Side-chain requirements of a minibinder against a Panagrolaimus BTB protein

The target was a BTB domain-containing protein from the nematode Panagrolaimus, and the sequence used may represent only one domain of it. The binding site was a mostly helical stretch near the C-terminus, where hydrophobic side chains lay among a few polar ones.

Target sequence: MILAARSSVFLTMFKSEVKEDKIEITDFPYEVVKVGIMRCYGINEPYNLTMENNMLLLQFFEKYNMQMFKNELEIYLIGQISVLNVCDIVNTSLKAKSPKLKHYCAEYLLNCMRNSTPVPNYVSLDNDFAIQLLGKSLGARPNT

Starting binder: QQEIKSYKEIFERISQNPMAFFLLKKVLKRLKEKKVDVYKDVIEFLLSADSPEDFRNRLKNNYKDYSNEILKFLLIAIRKISREYQ

Here is the predicted structure of the unmutated complex.
């Protein structure tokens, strides 16, 4: 009942077809599913998961259309952007369909390029995002 | 004169950063794949550069009189390709 109220995907599952007393979620680690479900029951924990698991949690919230919790996690992840994780957060933002998070990562990376700040994991960037990022870097008109 | 200096300043910043140079090579590969006729041999030659310094030296030593025109072309091409993915 609470899952259906907090997730339109779970609502649809309960309306159309019911596995009697069991829902299996196998495409995410147990720790991620546990936190995601606990949020539906009003149990708010600090985001003490690893960054890897928080990135998976964002994808979980997107998959199950839990937009309010997705928005909260996006704000947290924006505050955690660093040279060590920005490329992973970019790739997560694409998988989780998060234009807001993508935008903040792009602005962070553009600043790194302007200041010649090293970004160790840049080879992992999504190819289309990388091309767009370079285009944005060159979007300022030359002074004439 | 001033416009020429401005294009060089943009690409000089790009060539000094390994991430930006990596991105530039992705664009050069995309231009080669799209069979862009203008500056085809130049694109292939620059794509073979192993480092930002190598890229700058190739442009300076082999295309000195045309380096700003080549850089202007690359900027226009990057913006066009970037728009295709918006």

None of these binders was made or assayed, and all structures and binding effects are predictions. The binder had 86 residues and carried every mutation; residues numbered above 100 belong to the target. Its helix 2 lay across the site from Tyr122 to Leu134, while helices 1 and 5 approached Leu138. Each mutant was built from and compared with the current lead, initially the starting binder.

The first mutant combined Leu23Val and Val27Lys in helix 2. Leu23 had packed against Met113, Ala130, Leu133 and Leu134, and Val27 against Ile131 and Leu134. Predicted affinity was far lower, and no reliable pose emerged. A lysine charge on this hydrophobic surface was a plausible cause, although the mutations were not separated.

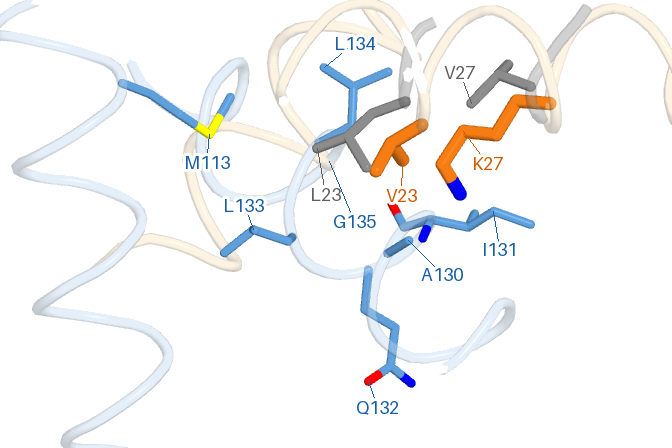
Leu23Val and Val27Lys laid onto the earlier pose near Met113, Ile131 and Leu134, with old side chains gray, new ones orange and target residues blue. Dashes in these pictures mark polar contacts in a single prediction; the text goes by what most predictions agree on, which may be fewer bonds.

Met19Leu was paired with Ser82Gln. Met19 had rested on Leu109, Met113, Val119 and Tyr122, while Ser82, in helix 5, grazed Ile131, Gln132 and Gly135. The mutant came out behind in the prediction and could not be placed confidently. Glutamine may have been too large for a position so near the target helix.

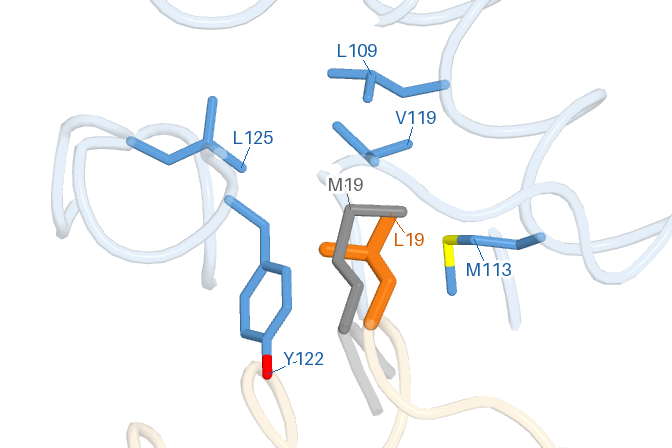
Met19Leu beside Leu109, Met113, Val119 and Tyr122.

Asn17Tyr and Lys26His altered a loop residue that skimmed Cys112, Met113 and Ser116, and a lysine that hydrogen-bonded to Asn127 and lay against Ala130. The predicted effect was strongly negative. With no dependable pose, the bulk of tyrosine and the shorter reach of histidine both remained possible explanations.

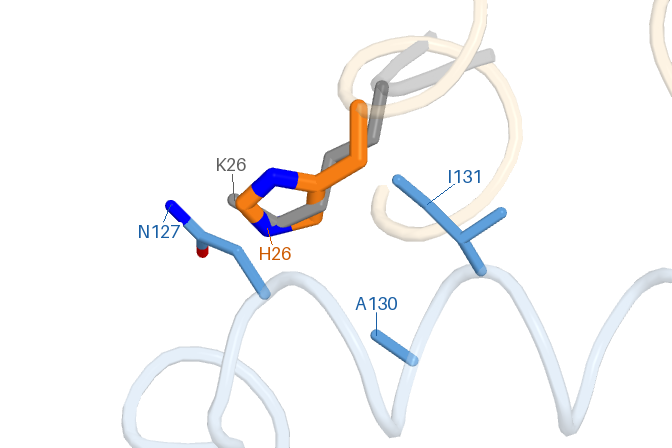
Lys26His near Asn127, Ala130 and Ile131.

Met19Tyr and Phe22Trp enlarged the methionine between Met113 and Tyr122 and the phenylalanine lying on Tyr122 and Val123. This pair fell far behind in the prediction, with an uncertain binding mode. The larger rings may have crowded a patch that was already filled.

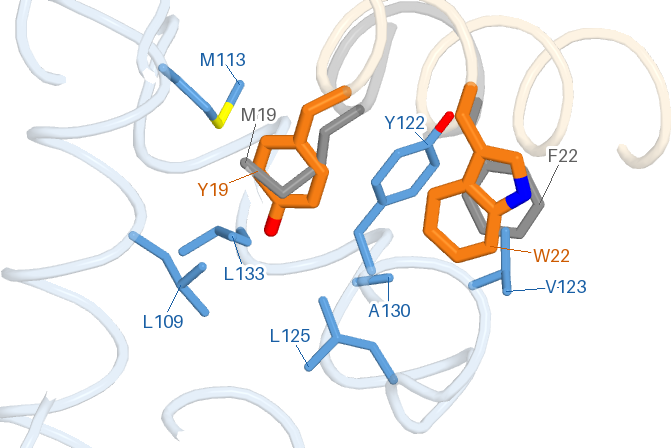
Met19Tyr and Phe22Trp with Leu109, Met113, Tyr122 and Val123.

Ser82Gly removed the side chain that had brushed Ile131, Gln132 and Gly135. Predicted affinity was much higher, and this mutant became the current lead. Gly82 made only marginal contact with Ile131 and Gln132, so new contacts did not explain the gain. Removing the side chain perhaps let helix 5 settle more comfortably, which would also fit the result with glutamine.

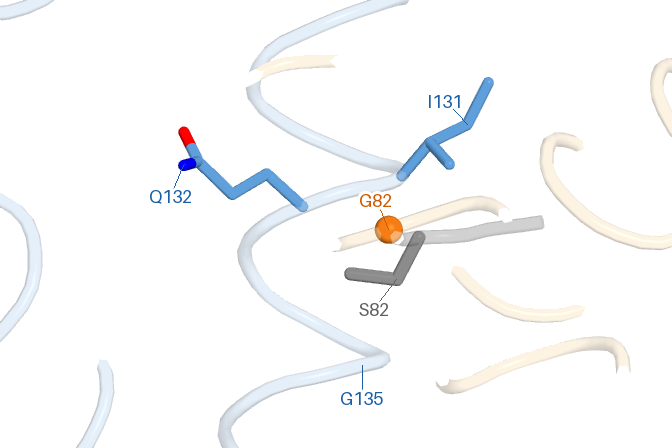
Ser82Gly opposite Ile131, Gln132 and Gly135.

Ala20Tyr and Phe22Tyr came next. Ala20 had scarcely reached Met113 and Leu134, and Phe22 had covered Tyr122 and Val123. The predicted effect was large and negative. Tyr20 packed on Met113 and Leu134 and hydrogen-bonded to Ser137, while Tyr22 added a hydrogen bond to the Val123 backbone. However, Met19 lost Leu109 and Leu23 lost Leu133, suggesting that the added bulk disturbed the seating of helix 2.

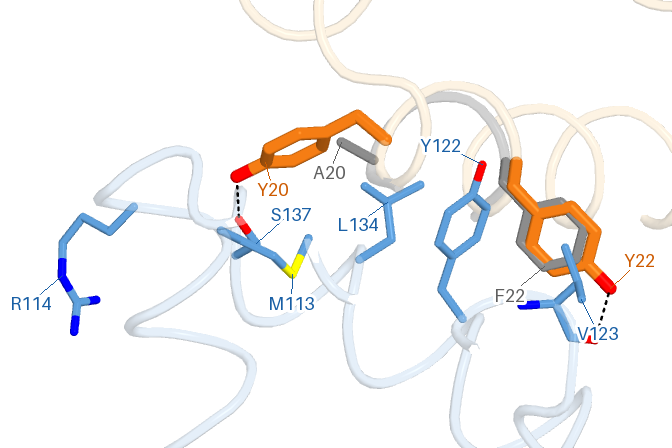
Ala20Tyr and Phe22Tyr among Met113, Tyr122, Val123, Leu134 and Ser137.

Ile14Met, at a helix 1 residue packed against Leu138, was combined with Gln86Ala, at a terminal residue only lightly touching Lys102 and Gln132. Predicted affinity dropped sharply, and no convincing complex formed. Flexible methionine may have fitted less well than branched isoleucine, but neither mutation could be singled out.

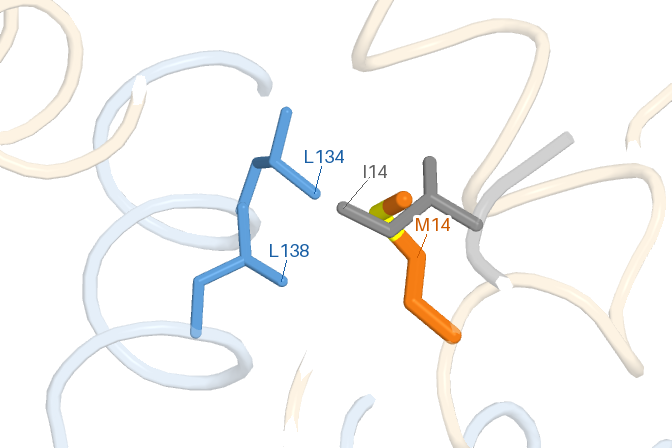
Ile14Met near Leu134 and Leu138.

Met19Leu returned alongside Ile81Leu. Met19 had spanned Leu109, Met113, Val119 and Tyr122, and Ile81 had packed on Ile131. The prediction put this mutant behind. Leu19 kept Met113 and Tyr122 but lost the others, and Leu81 hardly met Ile131. Thinner packing at either position could have been responsible in this background.

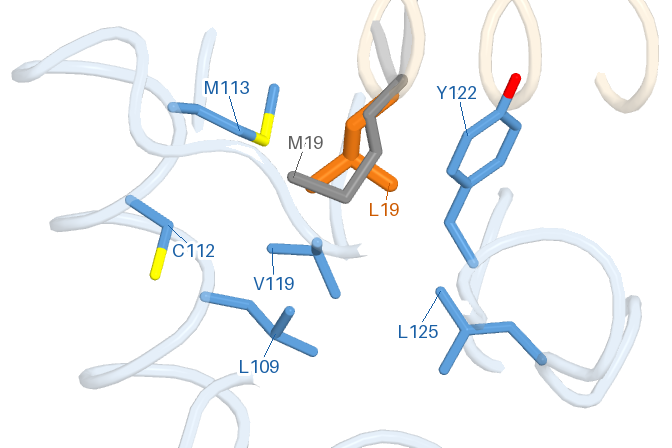
Met19Leu with Leu109, Met113, Val119 and Tyr122.

Arg79Thr replaced a helix 5 arginine that both packed on Leu138 and hydrogen-bonded to its backbone. The predicted effect was strongly negative. Thr79 made no lasting contact with the target, and Val27 lost Leu134. Threonine was probably too short to reach this edge of the site.

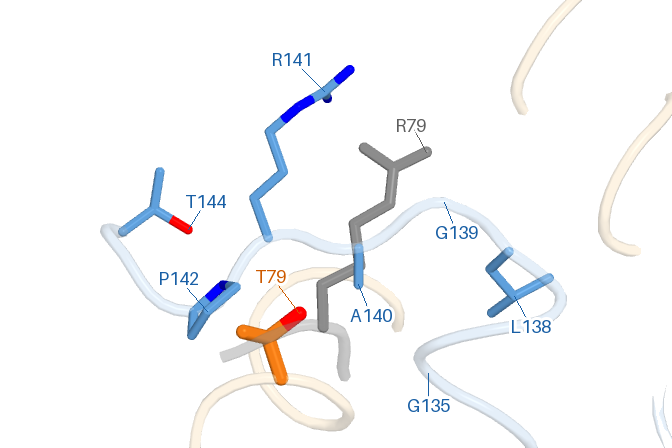
Arg79Thr near Gly135, Leu138 and Gly139.

Val27Lys was next combined with Ile78Val. Val27 had lain on Ile131 and Leu134, and Ile78 on Leu134 and Leu138. The mutant came out far behind in the prediction and lacked a trustworthy pose. This second result with Lys27 strengthened the suspicion that charge was unwelcome there, though shortening Ile78 may also have cost packing.

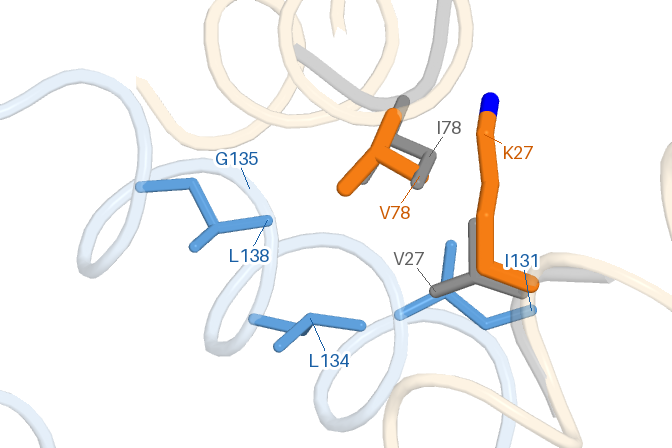
Ile78Val and Val27Lys facing Ile131, Leu134 and Leu138.

Ile14Val and Arg30Met changed the isoleucine on Leu138 and a helix 2 arginine that formed a salt bridge with Asp128 while packing on Ile131. Predicted affinity was much lower, and the binder's placement was unresolved. Methionine could not supply the salt bridge, and valine offered less hydrophobic surface; either might have mattered.

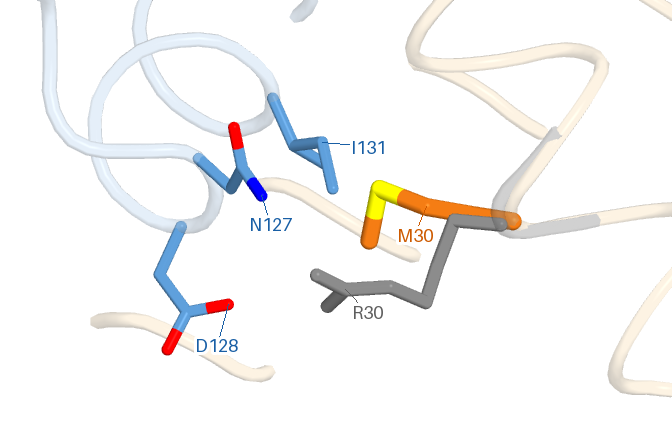
Arg30Met laid onto the earlier pose, beside Asn127, Asp128 and Ile131.

Arg30Gln alone altered the same partner of Asp128 and Ile131. Its predicted effect was large and negative. Gln30 still packed on Ile131, but the salt bridge was gone, which pointed to the positive charge as the important feature.

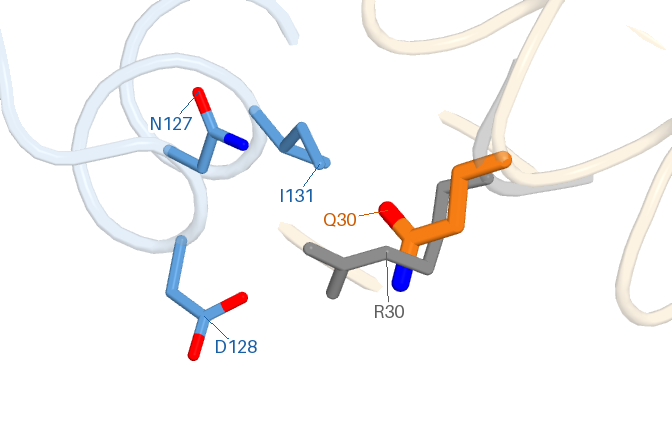
Arg30Gln with Asn127, Asp128 and Ile131.

Arg13Trp and Arg79His replaced one arginine without steady target contact and another that packed on and hydrogen-bonded to Leu138. The prediction left the mutant far behind. Trp13 reached Met113 and Leu138, but His79 lay on Gly135 instead of Leu138, and Val27 again lost Leu134. The resemblance to Arg79Thr suggested that position 79 needed a longer side chain.

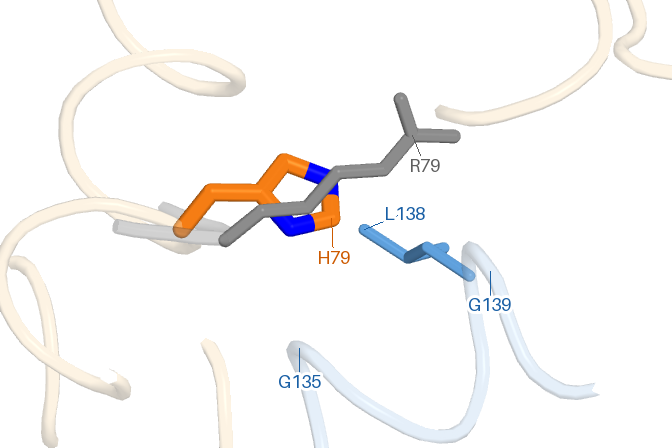
Arg79His near Gly135, Leu138 and Gly139.

Leu23Ala was paired with Tyr85Leu. Leu23 had contacted Met113, Ala130, Leu133 and Leu134, while Tyr85, in helix 5 of the current lead, lay on Asp128. This mutant came out ahead in the prediction and became the current lead. Ala23 retained Ala130 and Leu134, and Leu85 packed on Asp128, Ile131 and Gln132, with a backbone hydrogen bond to Gln132. Met19 gained Leu125 and Leu133, and Ile14 gained Leu134, although Leu24 and Val27 lost Leu134 and Lys26 lost its hydrogen bond. The smaller side chains apparently allowed a better overall fit, but their contributions could not be separated.

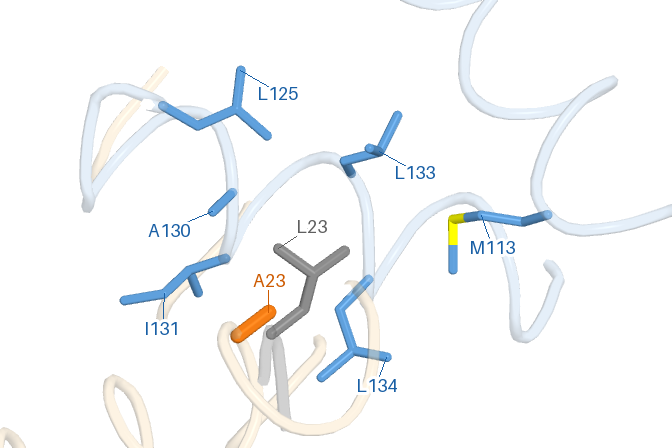
Leu23Ala facing Met113, Ala130, Leu133 and Leu134.

Glu3Arg and Phe22Leu changed a residue with no steady target contact and the ring covering Tyr122, Val123 and now Ala130. Predicted affinity was lower. Arg3 made no lasting contact either, while Leu22 lost Ala130 and Met19 lost Val119. Lys26 regained its hydrogen bond to Asn127, but leucine probably covered this patch less well than phenylalanine.

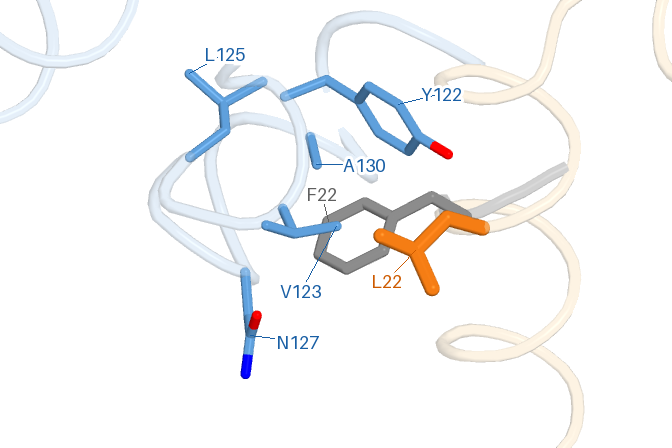
Phe22Leu with Tyr122, Val123 and Ala130.

Ile14Pro replaced the isoleucine packed on Leu134 and Leu138. The predicted effect was negative. Pro14 had no steady contact with the target, and Met19 lost Val119. Besides giving up hydrophobic packing, proline may have distorted helix 1, since it lacks a backbone amide hydrogen.

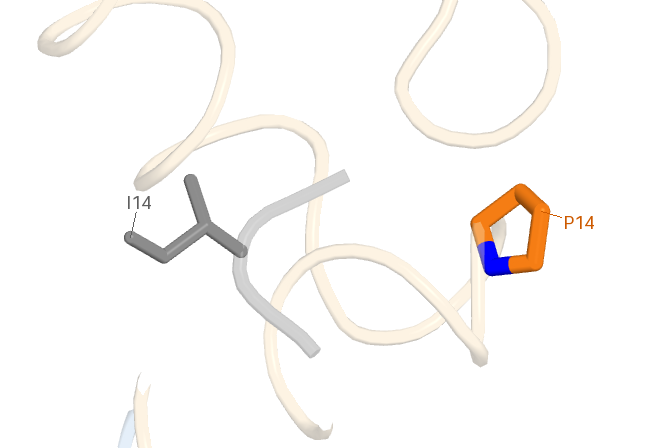
Ile14Pro with the old binder laid onto the new pose and no target residue close enough to be drawn.

Met19Leu was then combined with Val27Ala. Met19 by now touched Leu109, Met113, Val119, Tyr122, Leu125 and Leu133, whereas Val27 touched only Ile131. Predicted affinity was higher, and both mutations passed into the current lead. Leu19 packed on Met113, Tyr122 and Leu133, Ala27 kept Ile131, and Leu24 regained Leu134, while Ile78 lost Leu138. Because Met19Leu had appeared in two mutants that fell behind, the gain may have come from Ala27, or from leucine suiting a helix already carrying Ala23.

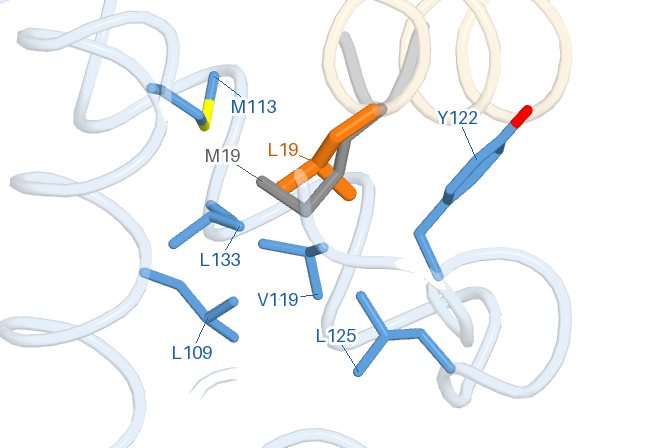
Met19Leu among Met113, Tyr122, Leu125 and Leu133.

Ile10Ala and Arg79Lys altered a helix 1 residue that grazed Leu138 and the arginine that now only packed against it. Predicted affinity was essentially unchanged, and the current lead was retained. Ala10 lost its faint contact, while Lys79 still packed on Leu138, consistent with a need for length at that position.

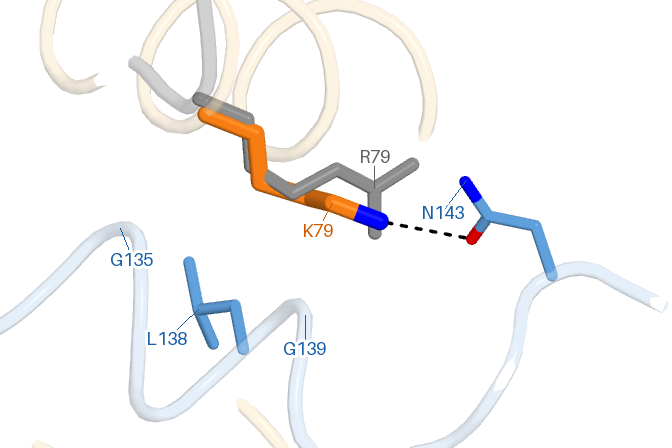
Arg79Lys near Gly135, Leu138 and Gly139.

The best design overall carried Met19Leu, Leu23Ala, Val27Ala, Ser82Gly and Tyr85Leu. It came out far ahead of the starting binder in the prediction, with a confidently modelled interface.

Final binder: QQEIKSYKEIFERISQNPLAFFALKKALKRLKEKKVDVYKDVIEFLLSADSPEDFRNRLKNNYKDYSNEILKFLLIAIRKIGRELQ

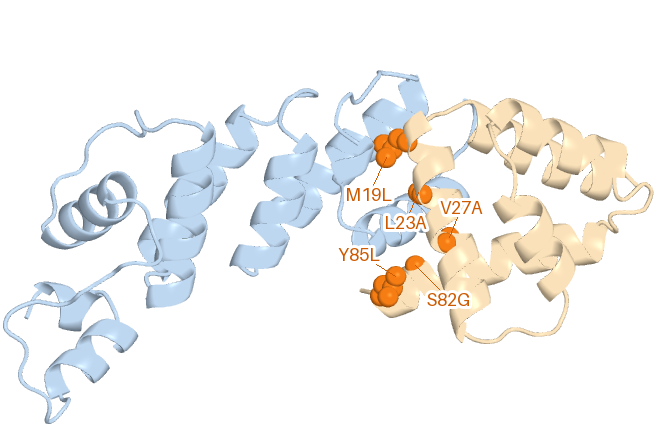
The final complex, with the target pale blue, the binder pale orange and side chains differing from the start shown as orange spheres.

Taken together, the predictions favored a close hydrophobic fit with small residues at its center. Glycine at binder position 82 was the only gain traced to a single mutation, and alanines at 23 and 27, facing Ala130, Ile131 and Leu134, each belonged to an improved pair. Around them, the favored design placed Leu19 and Phe22 over the Tyr122 patch, Ile14, Leu24 and Ile78 on Leu134, Ile81 and Leu85 on Ile131, and Leu75 on Leu138. At the edges, the predictions favored arginine at 30 to pair with Asp128 and a long arginine or lysine at 79 to reach Leu138. They disfavored removing the charge at 30, shortening 79 and placing proline at 14. Less certainly, since these mutations came in pairs, they also disfavored lysine at 27, glutamine at 82, larger aromatic rings at 19, 20 and 22, and leucine at 22.